Q: The target is the UPF0235 protein DvMF_0151 from Nitratidesulfovibrio: MGLPDSARPEWAAPAGEGQWAVLVRAVPGARKSACEGTADGRLKVRLAAPAVDNKANKALEEFVASALGMRRNRVRLVSGHTSRLKKLIVESDVEPSWGLLGTCGK

The starting binder is a nanobody, numbered sequentially: EVQLVESGGGVVQPGGSLRLSCAASGFTFSTYTMYWYRQAAGIERELIAAIFPGGTGNYVDSVKGRFTISRDNSENTMYLQMNSLRAEDTGLYYCARLIDDPRIRSRRGRDWYSWGQGTLVTVSS

A: Every structure described here, and every gain, loss or lack of change, is computed rather than measured.

Q: What does p.Arg105Thr do in the binder's CDR3?

A: Arg105 only grazes target Arg74. The candidate is predicted to bind far worse than the start, which remains the reference, the best design so far. No reliable pose emerges, and so faint a contact does not explain the loss.

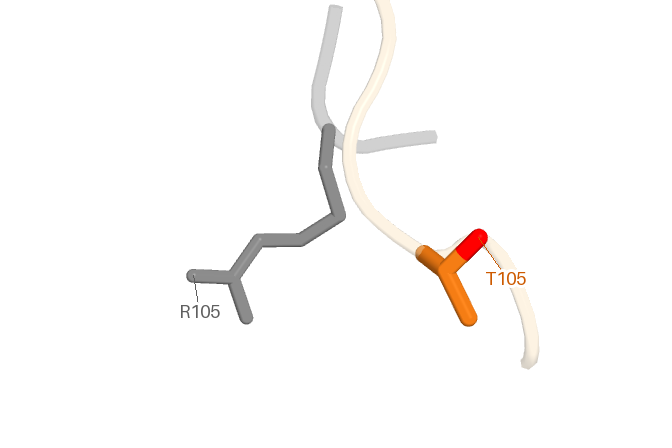
The p.Arg105Thr replacement overlaid on the reference pose, old side chain gray and new orange, with no target residue (blue elsewhere) near enough to draw. Dashes in these pictures mark polar contacts in a single prediction; only those that persist from model to model count as bonds in the text.

Q: What about p.Trp112Glu, in the same loop?

A: Trp112 rests against target Met70, Arg71 and Arg74. The replacement is predicted to stabilize the complex, and this candidate becomes the reference. Glu112 has no lasting target contact, but binder Arg108 now reaches target Glu17 and Gly18. Binder Arg107 loses both a like-charge encounter with target Arg74 and a salt bridge to Asp93. The loop may settle more favorably, with an acid suiting the nearby arginines.

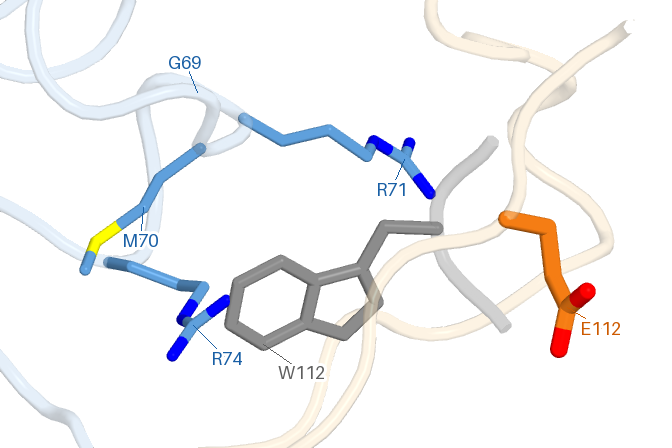
The p.Trp112Glu replacement beside target Gly69, Met70, Arg71 and Arg74.

Q: How does p.Ile99Lys fare?

A: Ile99, in CDR3, brushes target Arg71. This candidate is predicted to bind much worse. The Lys99 backbone hydrogen-bonds to Arg71, but binder Leu98 loses target Met70, and binder Arg108 loses Glu17 and Gly18. Added positive charge near an arginine may unsettle the loop.

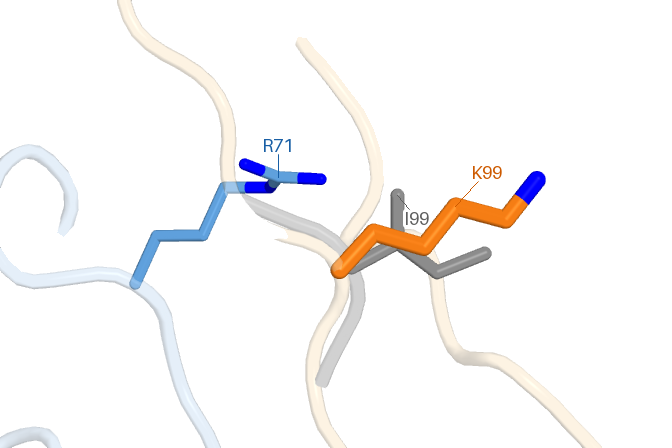
The p.Ile99Lys replacement with target Arg71.

Q: And p.Thr33Val, in CDR1?

A: Thr33 makes marginal contact with target Ser66. The candidate is predicted to bind better and becomes the reference, keeping Glu112. Val33 touches Ser66 just as lightly, while binder Asp61 gains a hydrogen bond to target Ser6. A nonpolar group of similar shape may fit better, though the local contacts reveal little.

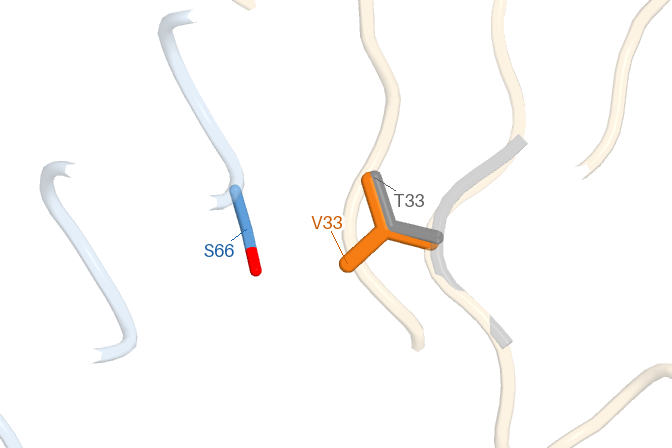
The p.Thr33Val replacement with target Ser66.

Q: What happens with p.Leu98Lys?

A: Leu98, in CDR3, lies against target Met70 and Arg71. Lysine is predicted to destabilize the complex greatly, leaving no dependable pose. It probably spoils nonpolar packing and brings a like charge toward Arg71.

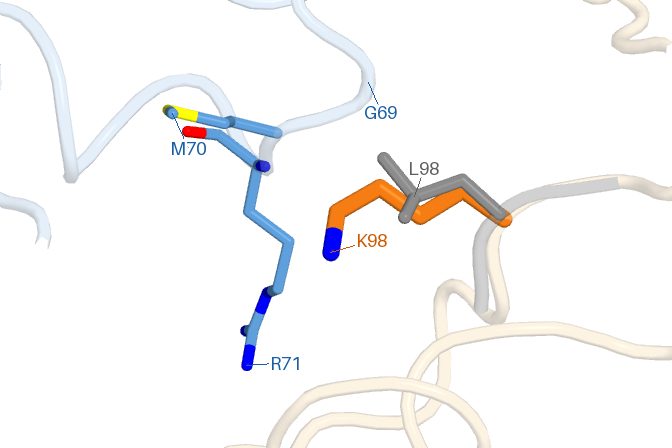
The p.Leu98Lys replacement overlaid on the reference pose, near target Gly69, Met70 and Arg71.

Q: What is the effect of p.Tyr35Phe?

A: Tyr35, in CDR1, sits against target Ser66 and Gly69 and hydrogen-bonds to the Ser66 backbone. The candidate is predicted to bind far worse and cannot be placed with confidence. Only the hydroxyl is removed, which suggests that its hydrogen bond matters.

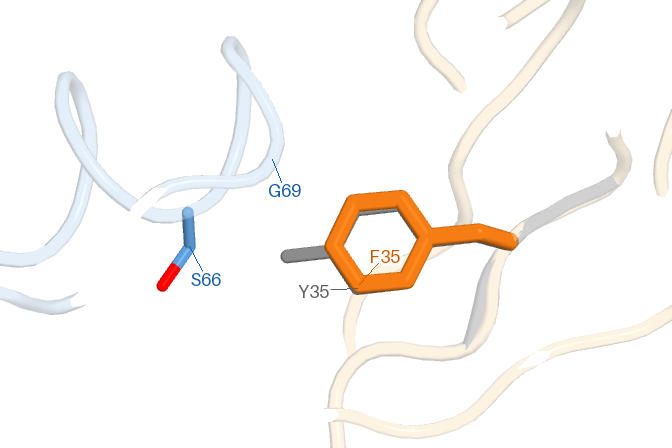
The p.Tyr35Phe replacement overlaid on the reference pose, with target Ser66 and Gly69.

Q: How about p.Arg105Asp?

A: In the current reference, Arg105 skims target Arg71. With aspartate, the nanobody is predicted to bind worse. Asp105 holds no steady contact. Although binder Ile99 gains a backbone hydrogen bond to Arg71, binder Asp100 and Ser106 lose their hold on that residue. Arg105 may therefore help shape CDR3.

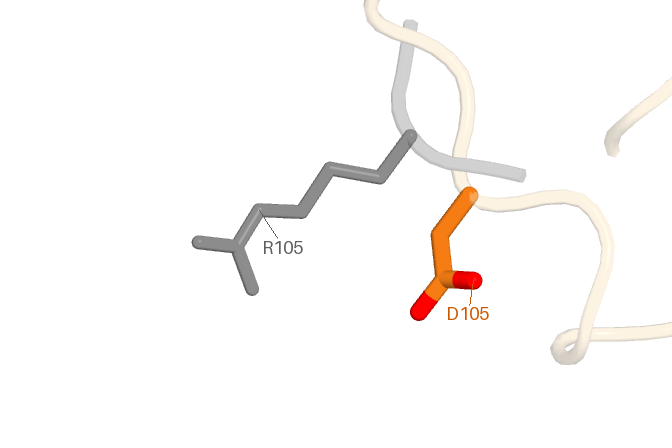
The p.Arg105Asp replacement, with no target residue close enough to show.

Q: What comes of p.Tyr35Gln?

A: Tyr35 bonds to the target's Ser66 backbone and contacts Gly69. Glutamine is predicted to destabilize the complex severely, and no convincing pose results. It can donate a hydrogen bond, but presumably lacks the ring's reach and packing surface.

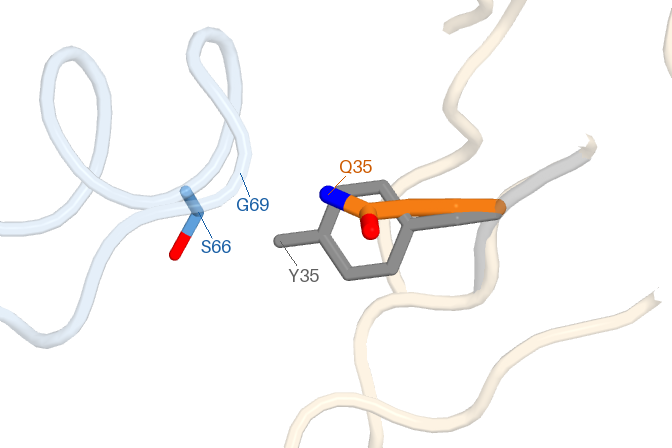
The p.Tyr35Gln replacement superimposed on the reference pose, beside target Ser66 and Gly69.

Q: And p.Asn58Trp, in CDR2?

A: Asn58 touches target Leu100 and hydrogen-bonds to its backbone. This candidate is predicted to bind much worse. Its placement is uncertain; the bulky indole likely crowds the site and forfeits the amide's bond.

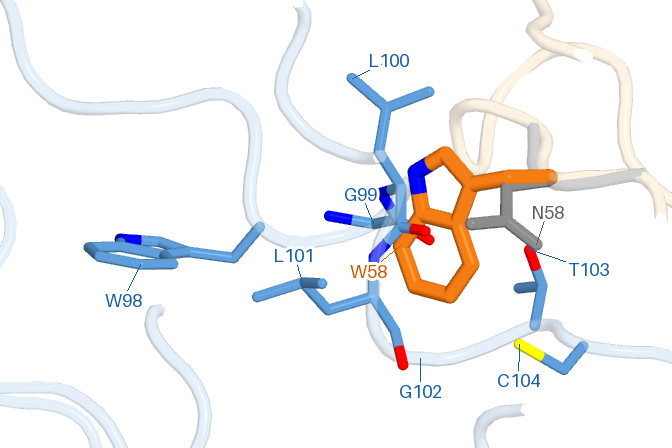
The p.Asn58Trp replacement overlaid on the reference pose, with target Trp98 through Cys104.

Q: What does p.Tyr113Ala do?

A: Tyr113, in CDR3, hydrogen-bonds to the backbone of target Gly69. Alanine is predicted to destabilize the complex sharply, with no trustworthy pose. A methyl group probably replaces neither the bond nor the ring's bulk.

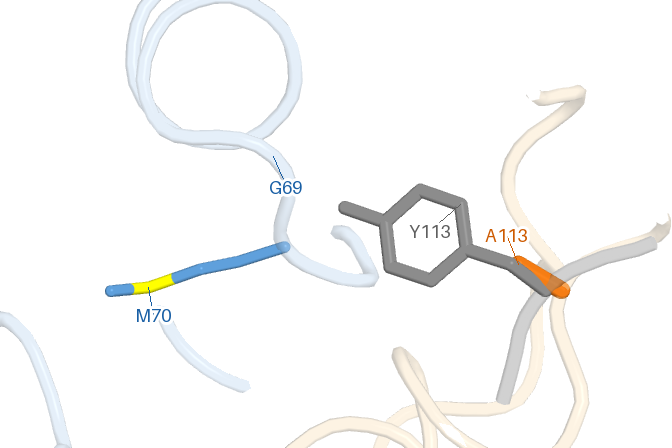
The p.Tyr113Ala replacement superimposed on the reference pose, near target Gly69 and Met70.

Q: How does p.Tyr113Leu compare with the reference?

A: It replaces the same tyrosine bonded to target Gly69, and the candidate is predicted to bind worse. Leu113 scarcely reaches Gly69. New contacts form with target Leu68, Arg74 and Asp93, but bonds to Lys32, Ser6 and Arg71 disappear. Leucine may fill some of the space without supplying the hydrogen bond.

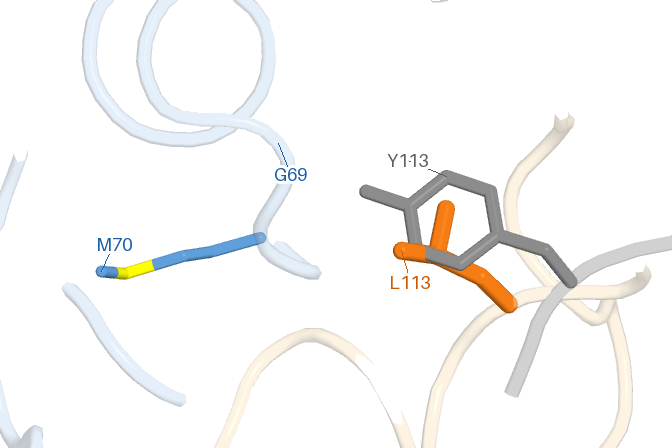
The p.Tyr113Leu replacement with target Gly69 and Met70.

Q: What about p.Phe52Leu?

A: Phe52, in CDR2, nestles against the target's helical Phe63, Ser66 and Ala67. The leucine candidate is predicted to bind far worse. No clear pose is found, perhaps because a smaller, branched group cannot cover the helix as a flat ring does.

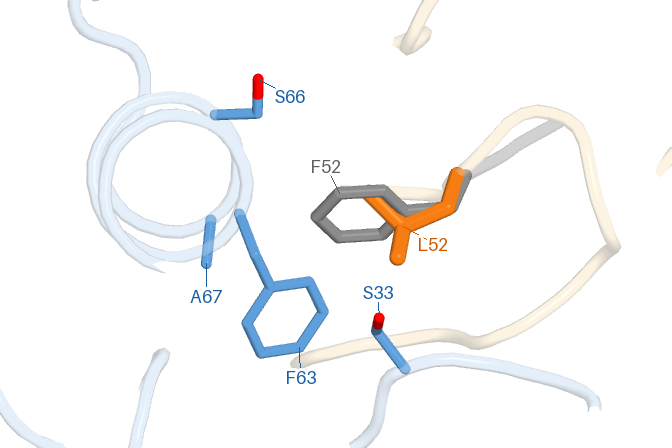
The p.Phe52Leu replacement overlaid on the reference pose, with target Ser33, Phe63, Ser66 and Ala67.

Q: What follows from p.Tyr113Asn?

A: Tyr113 supplies the bond to target Gly69. Asparagine is predicted to destabilize the complex. It makes no persistent contact, and the pose shifts: binder Asp100 pairs with target Arg74, while binder Leu98 leaves target Met70. Asparagine seems too short to stand in for tyrosine.

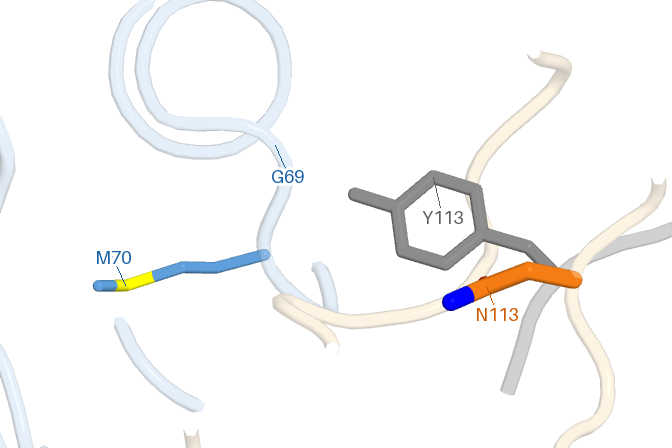
The p.Tyr113Asn replacement beside target Gly69 and Met70.

Q: And p.Tyr35Leu?

A: Tyr35 meets target Ser66 and Gly69. With leucine there, the design is predicted to bind much worse and has no reliable placement. Nonpolar bulk apparently cannot substitute for a hydrogen-bonding ring.

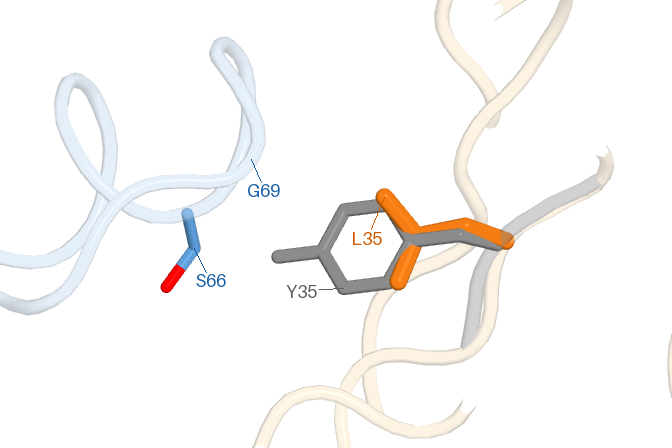
The p.Tyr35Leu replacement overlaid on the reference pose, near target Ser66 and Gly69.

Q: How does p.Tyr35His fare?

A: The outgoing tyrosine again contacts target Ser66 and Gly69. Histidine is predicted to destabilize the complex greatly, leaving the pose unresolved. Though aromatic and able to donate a hydrogen bond, it probably falls short of the Ser66 backbone.

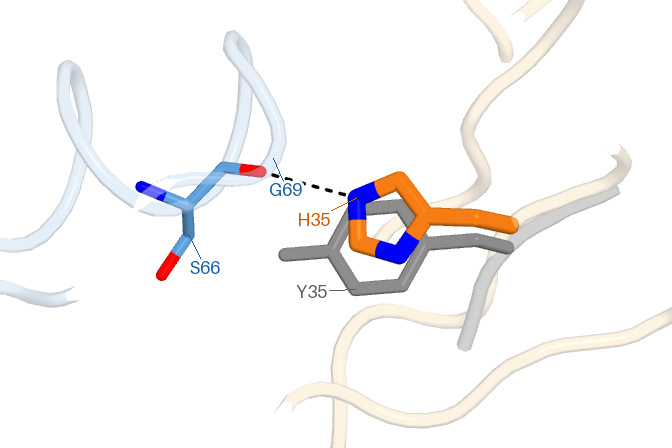
The p.Tyr35His replacement with target Ser66 and Gly69.

Q: What happens with p.Val33Asn?

A: Val33 lightly touches target Ser66. The candidate is predicted to bind far worse. Asn33 gains a hydrogen bond to Ser66, but binder Asn58 loses its bond to target Leu100, and binder Ser106 leaves target Arg71. The new bond may not repay the cost of stripping water from an amide.

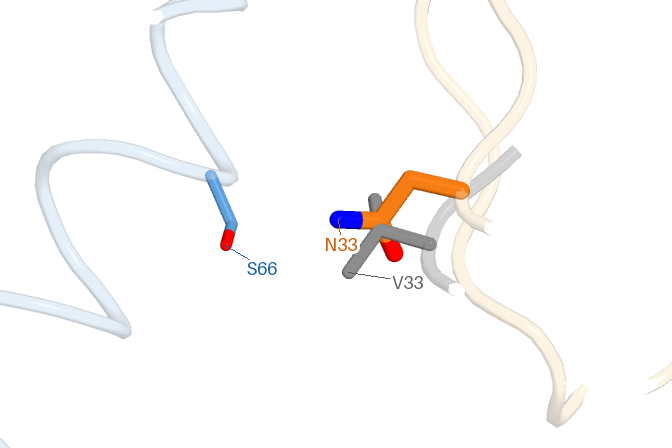
The p.Val33Asn replacement beside target Ser66.

Q: What is the effect of p.Phe52Trp?

A: Phe52 covers target Phe63, Ser66 and Ala67. With tryptophan, the nanobody is predicted to bind worse. Trp52 keeps those partners and binder Thr56 reaches target Gly105 and Lys106, but contacts with target Ser6 and Arg71 are lost. The larger ring may nudge the binder out of its best fit.

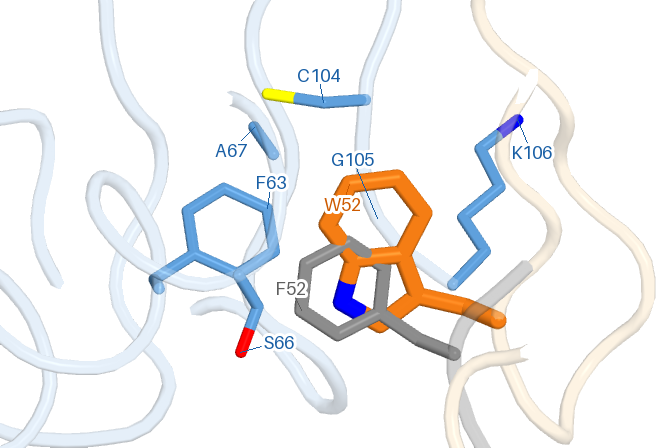
The p.Phe52Trp replacement with target Phe63, Ser66, Ala67 and Cys104 through Lys106.

Q: And p.Phe52Ile?

A: Phe52 lies on that same target helix, at Phe63, Ser66 and Ala67. Isoleucine is predicted to destabilize the complex severely, giving no credible pose. As with leucine, hydrophobicity alone appears insufficient.

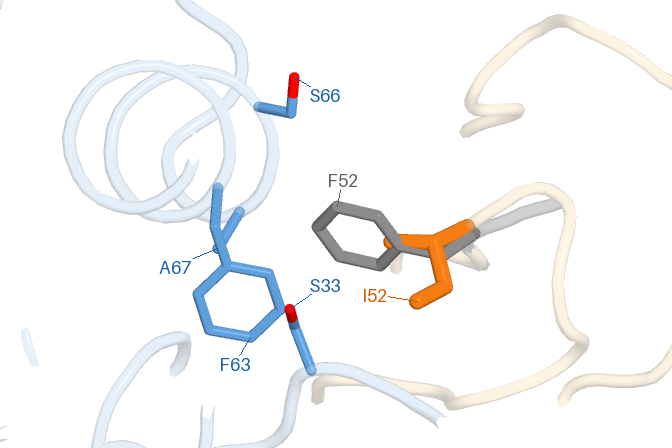
The p.Phe52Ile replacement superimposed on the reference pose, near target Ser33, Phe63, Ser66 and Ala67.

Q: What does p.Asp111Tyr do?

A: Asp111, in CDR3, hydrogen-bonds to the backbone of target Arg71 and forms a salt bridge with Arg74, leaning on both. This candidate is predicted to bind far worse and cannot be reliably positioned. Tyrosine removes the complementary charge and probably crowds the arginines.

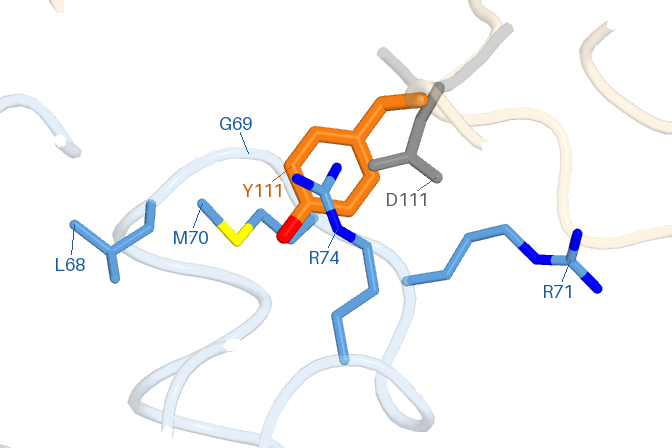
The p.Asp111Tyr replacement overlaid on the reference pose, with target Leu68 through Arg71 and Arg74.

Q: Which design ranks highest overall?

A: The one carrying p.Thr33Val + p.Trp112Glu is predicted to bind far better than the start, with moderate confidence in its modelled interface.

Its sequence is: EVQLVESGGGVVQPGGSLRLSCAASGFTFSTYVMYWYRQAAGIERELIAAIFPGGTGNYVDSVKGRFTISRDNSENTMYLQMNSLRAEDTGLYYCARLIDDPRIRSRRGRDEYSWGQGTLVTVSS

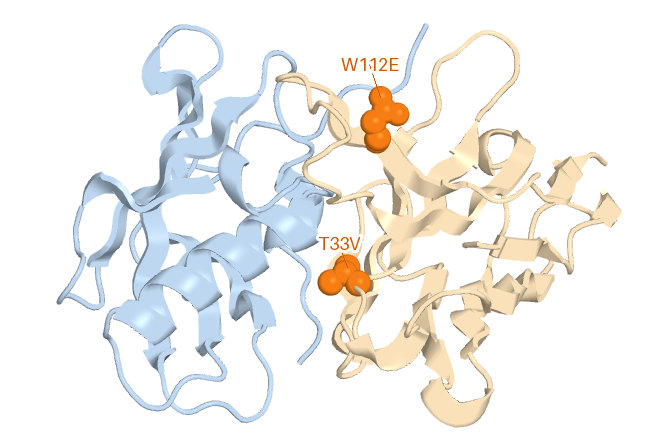
The whole final complex, target pale blue and binder pale orange, with binder Val33 and Glu112 as orange spheres.

Q: What does this target want from a binder?

A: The predictions favor aromatic side chains along the target's Phe63 to Gly69 stretch: binder Phe52 on the helix, and Tyr35 and Tyr113 reaching the backbone with their hydroxyls. Beside target Met70, Arg71 and Arg74, they favor the binder's nonpolar Leu98 and acidic Asp111, with Asp100 adding a salt bridge and glutamate preferred to tryptophan at 112. Binder Asn58 suits target Leu100, which framework Leu47 and Val60 also touch. Valine at binder position 33, Ile99 and Arg105 are preferred despite little direct contact.

In the binder, the predictions argue against lysine at 98 or 99, bulky rings at 58 or 111, asparagine at 33, aliphatic or larger groups at 52, and shorter substitutes for either interface tyrosine.